# Designing a minibinder against a Fulvivirga DUF2383 protein

The target is a DUF2383 domain-containing protein from Fulvivirga.

Target sequence: MDTKVSSEVKEIFEVLNERIRGYEKAAEHVRSTEYRSLFEKHMRESRNFENELRPYSEKAPEEAGTRIQGDTWRYWMGLKGALSSDKDESMLEACIRGEKAAIDKYEHVLEDDDLPTDLRTVLRRQLAEIRTSHDNLERLEDLE

Starting binder sequence: SDLDRRILDIIRRLRRAVKRAGEPLNDAEEALFEEMDGFLDLMFHGGASEESFREFERVAERFAAAIERRRAQQ

Co-folded model of the target and the binder:
């Protein structure tokens, strides 16, 4: 197992775990059943992404945990949800910011020219799907 | 990092203060909350700097004080 590649995939697991927990928090606060279903779909998407990446890391996604920055953002989302008069718009805004964090991590890992070709292909597809989610959330926020 | 942990500790204290005082925020409290949200967004994406942390901390102290004043008057 290439140690650098395994470490980079572990970083992807961290951001995917943060994405899952962030969408879970947002789903707890939104009033729209349609938004709740969308957020739960993105949680399942992230779990599927983790499963596709398991062969490239020594640590399972369950062992990777989250970053302190993601924990911090999730605590803040809890306050936003509790205090916001427009919970649906507030949670959409928070999820858009969380999606940017995942995108940034994927882009950074993809700068490694030494990634195995099959891993690079998987990461690029996953990144494209996260970008689509981000763009969809922005369109929904604009309609609010 | 040390700044990241200090930010988290501040947020935990704010959460407890808000729970004690109850909802909703008044206009002044809401404005301070939006300032903090902006600083956290910058630090979440761009990384915490000493300057960004100090600004967040100043606003957080003002928010906490406003929340406590309102609670004490209830």
């Amino acid at each position: 197992m290439d140690t650098k590649v395994s470490s980079e995939v572990k970083e992807i697991f961290e951001v995917l775990n943060e994405r899952i927990r962030g969408y879970e928090k947002a789903a707890e606060h939104v009033r729209s059943t349609e938004y709740r279903s969308l957020f739960e779909k993105h949680m399942r998407e992230s779990r599927n992404f983790e499963n596709e990446l398991r062969p490239y890391s020594e640590k399972a996604p369950e062992e990777a945990g989250t970053r302190i920055q993601g924990d911090t953002w999730r605590y803040w989302m809890g306050l936003k949800g509790a205090l916001s008069s427009d919970k649906d718009e507030s949670m959409l805004e928070a999820c858009i910011r969380g999606e940017k964090a995942a995108i940034d991590k994927y882009e950074h890992v993809l700068e490694d020219d030494d990634l195995p070709t099959d891993l690079r292909t998987v990461l690029r597809r996953q990144l494209a799907e996260i970008r689509t989610s981000h763009d969809n959330l922005e369109r929904l926020e604009d309609l609010e | 990092s040390d700044l990241d942990r200090r930010i988290l500790d501040i947020i935990r204290r704010l959460r407890r203060a808000v729970k004690r005082a109850g909802e909703p925020l008044n206009d002044a409290e809401e404005a301070l909350f939006e300032e903090m949200d902006g600083f956290l967004d910058l630090m979440f994406h761009g990384g915490a700097s000493e300057e960004s942390f100090r600004e967040f901390e100043r606003v957080a102290e003002r928010f906490a004080a406003a929340i406590e004043r309102r609670r004490a008057q209830q």

All structures and binding effects described here are predicted by computation, and none is an experimental finding.

## The ends of the binder's helices

The first variant combines V18M, F44Q and H45W, and is predicted to bind far more weakly than the starting design, which remains the baseline. Originally, V18 in helix 1 rests on the target's L79 and L83. In helix 2, F44 lies against target Q69, W73 and A101, and H45 hydrogen-bonds to the backbone of target R97. The variant yields no reliable model of the complex, and no single edit can be blamed.

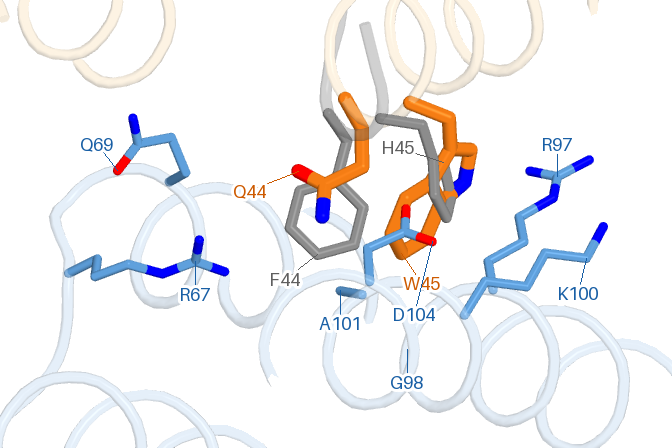
H45W and F44Q laid onto the earlier design's pose near target Q69, R97, K100 and A101, with old side chains gray, new ones orange and target residues blue. In every panel, a dashed line is a polar contact in that particular model; the description keeps to bonds found in a majority of the models.

V18K alone is computed to be unfavorable. The lysine still reaches the target's L79 and L83, but probably pays for bringing a charge to two nonpolar side chains.

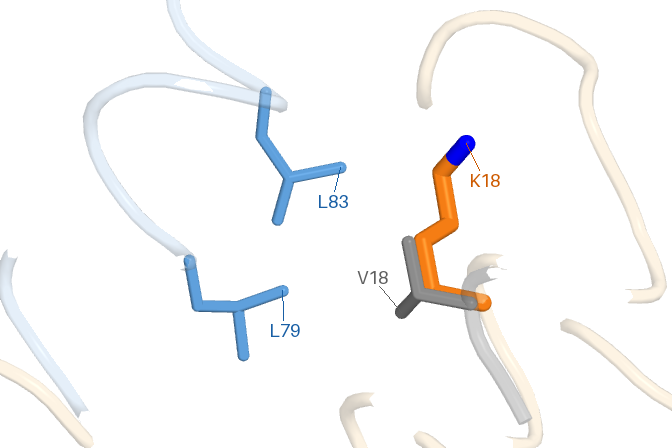
V18K beside target L79 and L83.

## Helix 2 and the surface around target W76

With R15F, D37Y and L40I, the binder is predicted to bind more weakly. F15 adds contact with target G78, and I40 with target W73. Y37 spreads across the target's W73, W76, K80 and R97, but gives up the aspartate's hydrogen bond to W76 and its salt bridges to K80 and R97. The added packing may not repay those losses.

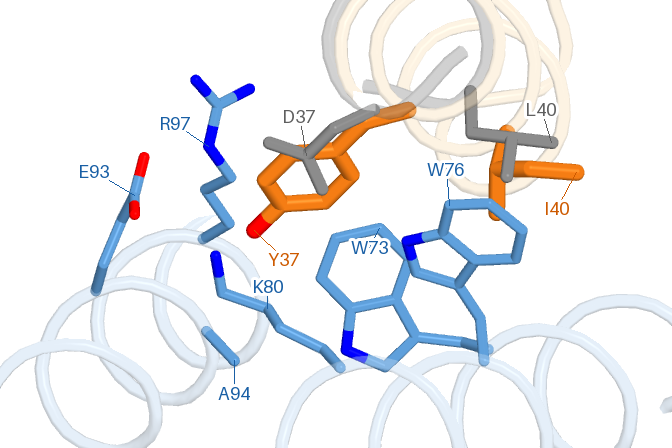
D37Y and L40I near target W73, W76, K80 and R97.

G46E is computed to be about neutral and is not kept. Neither residue holds a steady target contact from this loop position, so the new charge has no evident partner.

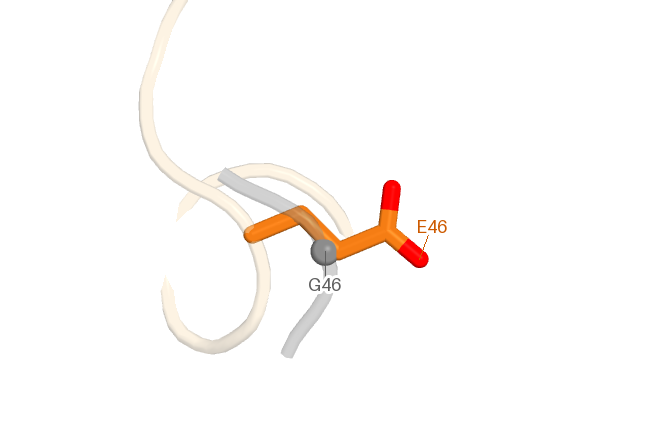
G46E, with no target residue close enough to be drawn.

Together, D4R, D37N and H45F are computed to be strongly unfavorable. In the baseline, these binder residues hydrogen-bond to the target's Q69, W76 and R97, respectively, and D37 also supplies salt bridges. The variant has no dependable pose, though disturbing three polar anchors at once is a plausible cause.

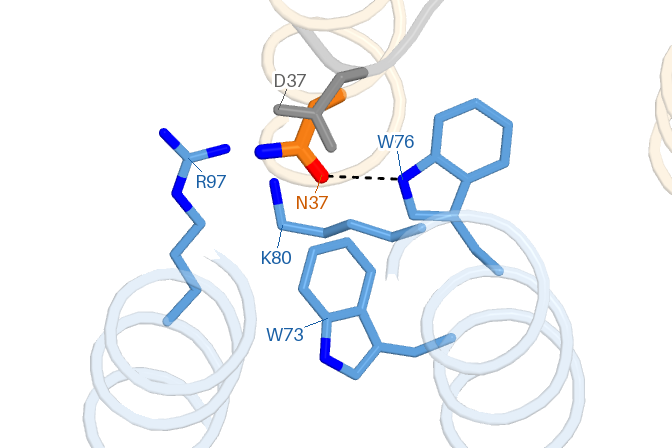
D37N near target W73, W76, K80 and R97.

The F33Y variant is predicted to bind more weakly. F33 sits among the target's W76, L79, K80 and L83, and tyrosine keeps all these contacts except L79. Its hydroxyl may be poorly accommodated in such largely nonpolar surroundings.

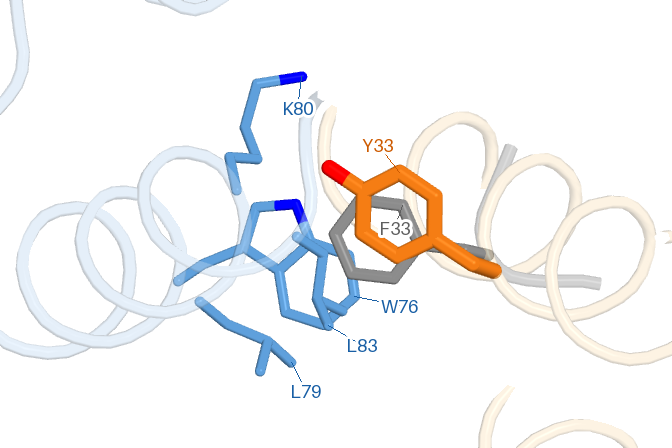
F33Y among target W76, L79, K80 and L83.

M36S is also computed to be unfavorable. Serine still touches target W76, but a small polar side chain presumably covers the indole less well than methionine. Elsewhere, the hydrogen bond from binder D4 to target Q69 disappears.

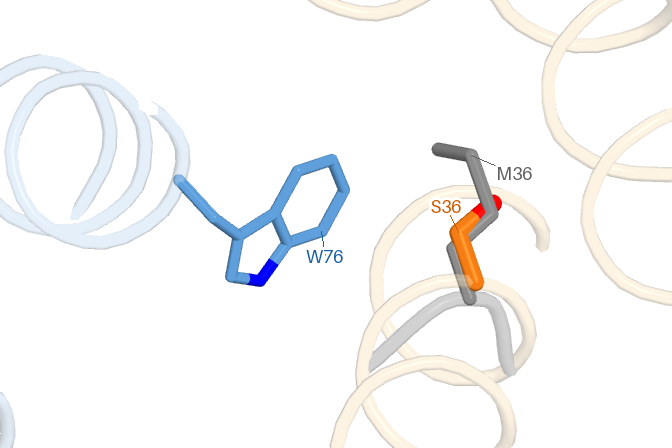
M36S beside target W76.

The L40E variant is predicted to bind far more tightly and becomes the baseline. Leucine only packs against target W76. Glutamate touches both W73 and W76, accepts a hydrogen bond from W76, and forms salt bridges with the target's K80 and R97. Its methylenes appear to preserve the packing while its carboxylate satisfies the nearby donors and positive charges. Binder M43 also gains contact with target T72 and W76, while binder D4 slips away from target I68 and Q69.

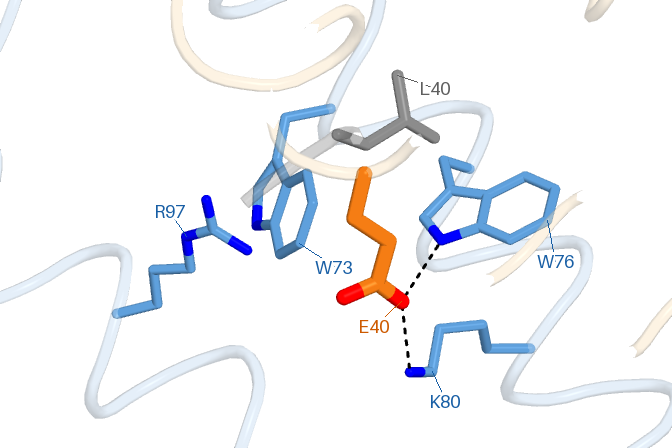
L40E among target W73, W76, K80 and R97.

## Neighbors of target Y75, W76 and R97

I11V leaves predicted binding essentially unchanged and is not carried forward. Valine is one carbon smaller, yet meets the same target rings, Y75 and W76, from helix 1.

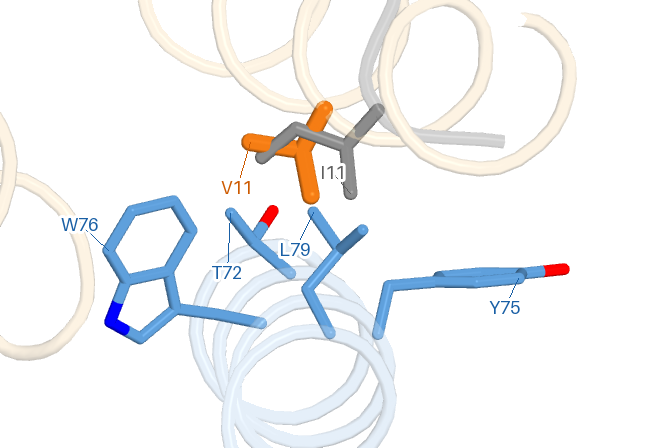
I11V near target T72, Y75, W76 and L79.

D41E is computed to be neutral too, so aspartate stays. Either acid forms a salt bridge with target R97.

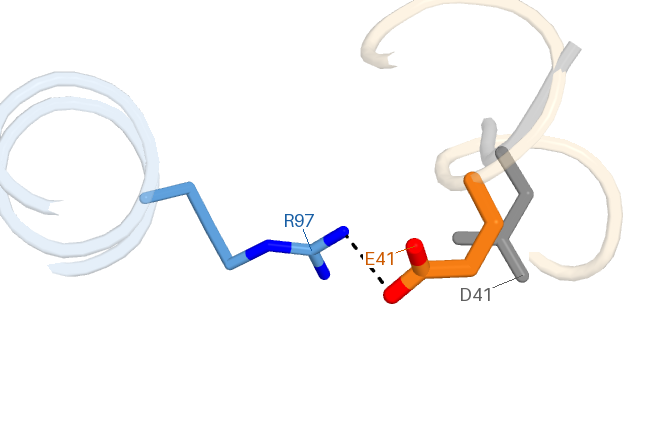
D41E beside target R97.

F33H is computed to be strongly unfavorable. The phenyl ring that lay against target W76, L79, K80 and L83 becomes a smaller, more polar imidazole, and no credible bound pose emerges. Taken with F33Y, this suggests that the site needs a nonpolar side chain and that an aromatic ring alone is not enough.

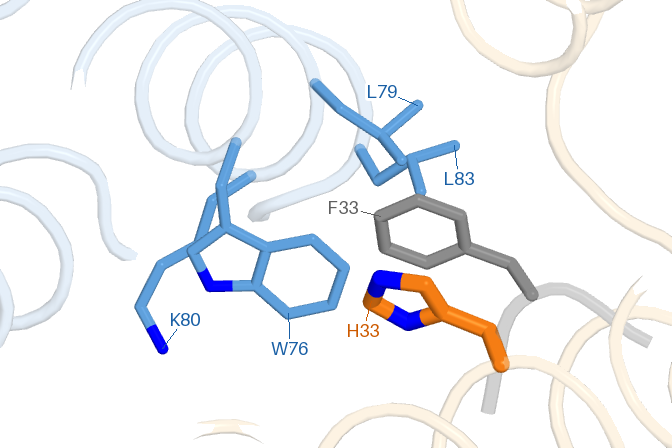
F33H near target W76, L79, K80 and L83.

## Binder positions 15 and 44

A variant carrying R15M, E40I and F44K is predicted to bind far more weakly. M15 removes a positive charge near target K25 and adds contact with L79. I40, however, keeps only the packing on target W73 and W76, losing the glutamate's hydrogen bond and both salt bridges. K44 retains target W73 but loses R97, G98 and A101. Given the effect of L40E, the missing carboxylate is a likely contributor.

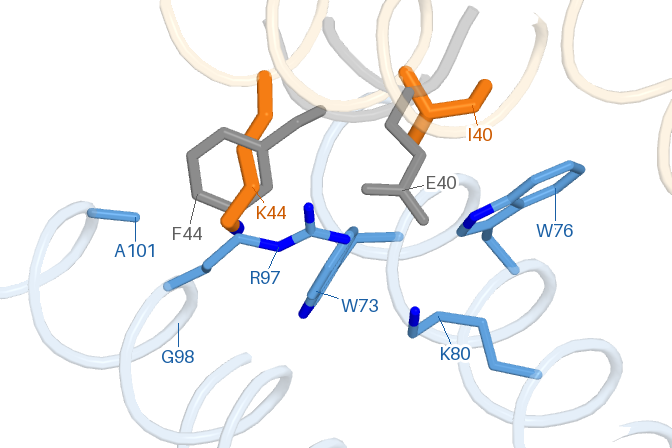
F44K and E40I near target W73, W76, K80, R97 and A101.

The combination of D4L, M36F and F44D is computed to be strongly unfavorable. L4 settles against target I68 and Q69, which the aspartate now only grazes, and F36 maintains contact with target W76. D44 gains a salt bridge to target R97 but surrenders the ring's packing on W73, R97, G98 and A101. One more ion pair may be a poor exchange for that coverage, although the edits cannot be separated.

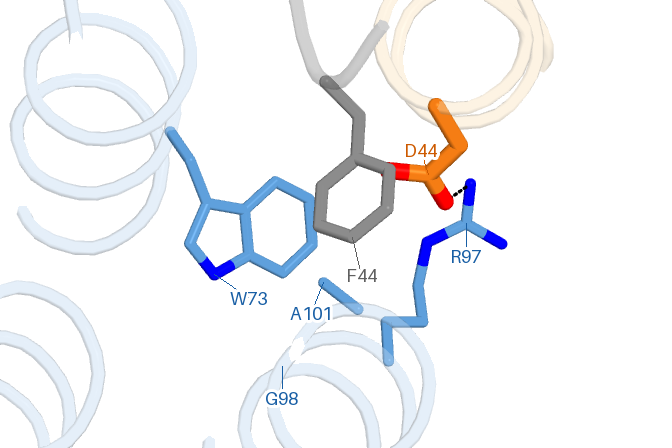
F44D near target W73, R97, G98 and A101.

With R15E, M36I and F44Y, the binder is predicted to bind more tightly, and all three edits enter the baseline. E15 replaces a like-charge encounter with target K25 by a salt bridge, and shifts its packing from target Y75 to G78. I36 keeps a nonpolar contact with target W76. Y44 stays against the target's W73, R97 and A101 and adds hydrogen bonds to the backbone of the latter two. Both the charge reversal and the hydroxyl could help, but neither is tested alone.

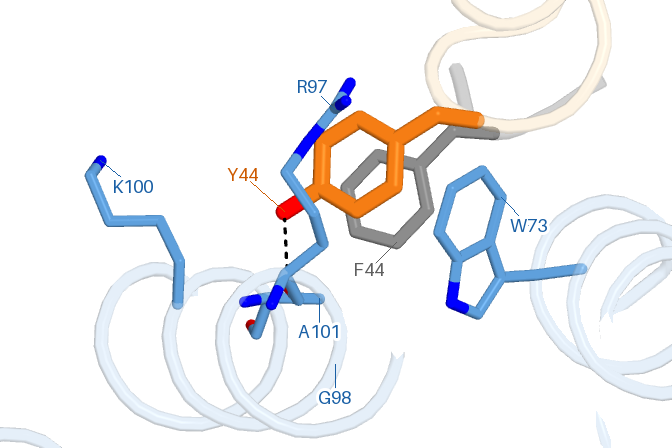
F44Y near target W73, R97, G98, K100 and A101.

## Helix 1 and the flanking contacts

On this baseline, I11V is computed to be favorable and is kept. Valine again touches target Y75 and W76, just as isoleucine does. Elsewhere, binder D37 gains a salt bridge to target K80, while it and binder F33 lose contact with W76. The local contacts do not explain the gain, but the earlier neutral result suggests that this edit depends on its neighbors.

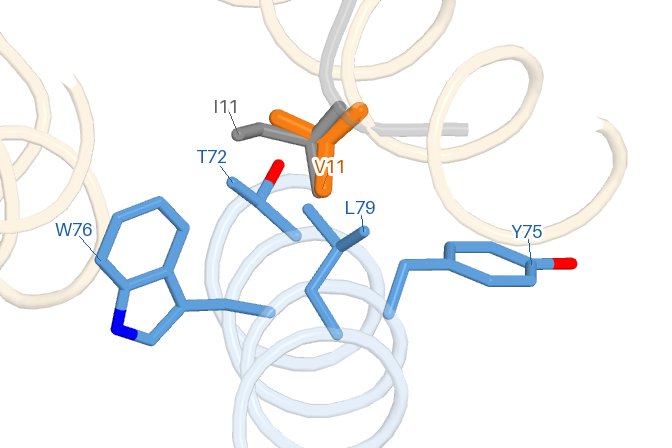
I11V near target T72, Y75, W76 and L79.

The variant with L8I, E15Q and E23V is predicted to bind more weakly. I8 keeps the leucine's contacts with target I68, D71, T72 and Y75. Q15 touches target L79 but loses the salt bridge to K25. In the loop, V23 gives up a salt bridge to target K87 and only brushes A82 and L83. The two lost ion pairs are the likeliest explanation.

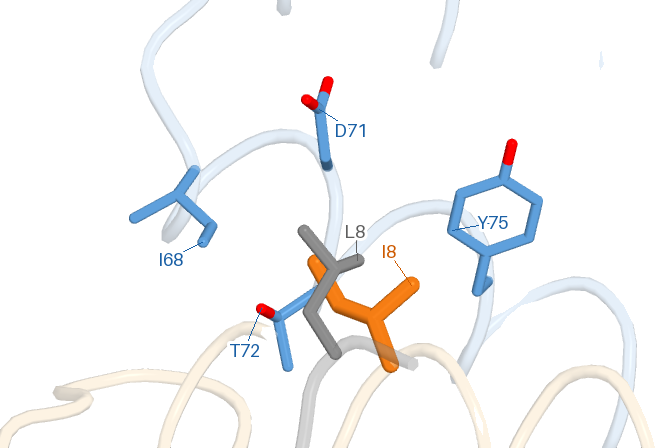
L8I among target I68, D71, T72 and Y75.

Tried again, D41E is computed to make no appreciable difference and is left out. The salt bridge to target R97 persists, suggesting that this site tolerates either length of acid.

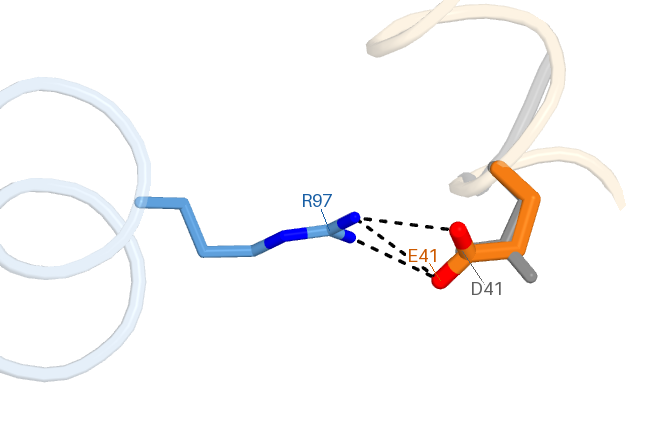
D41E beside target R97.

## The interface as a whole

The best design carries I11V, R15E, M36I, L40E and F44Y. It is predicted to bind far more tightly than the starting design, with a confidently modelled interface.

Final binder sequence: SDLDRRILDIVRRLERAVKRAGEPLNDAEEALFEEIDGFEDLMYHGGASEESFREFERVAERFAAAIERRRAQQ

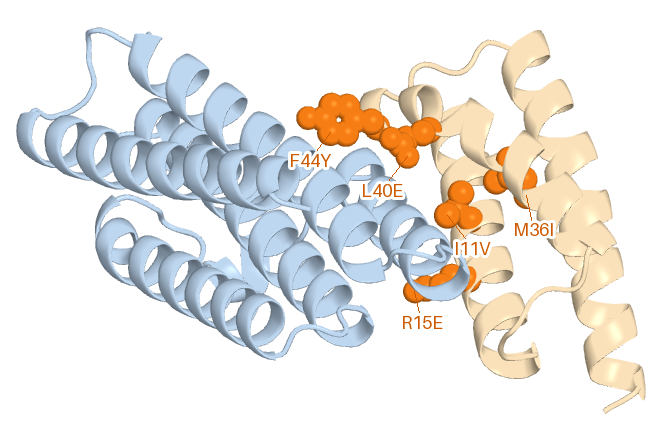
The whole final complex, with the target pale blue, the binder pale orange and side chains that differ from the start as orange spheres.

The predictions favor nonpolar packing along the target's Y75, W76, L79 and L83, supplied by binder L8, V11, V18, F33 and I36. They also favor acids facing the target's positive charges. The clearest case is binder E40, which joins packing and a hydrogen bond on target W76 with salt bridges to K80 and R97. Binder D37 and either acid at 41 support that cluster, while E15 and E23 pair with target K25 and K87. At binder position 44, the models favor an aromatic ring against target W73 and R97, with tyrosine also able to reach the target backbone.

The predictions argue against lysine at binder position 18, polar rings at 33 and serine at 36. On the less direct evidence of combined edits, they also disfavor removing the acids at 15, 23, 37 and 40, or exchanging the ring at 44 for a flexible polar or charged side chain.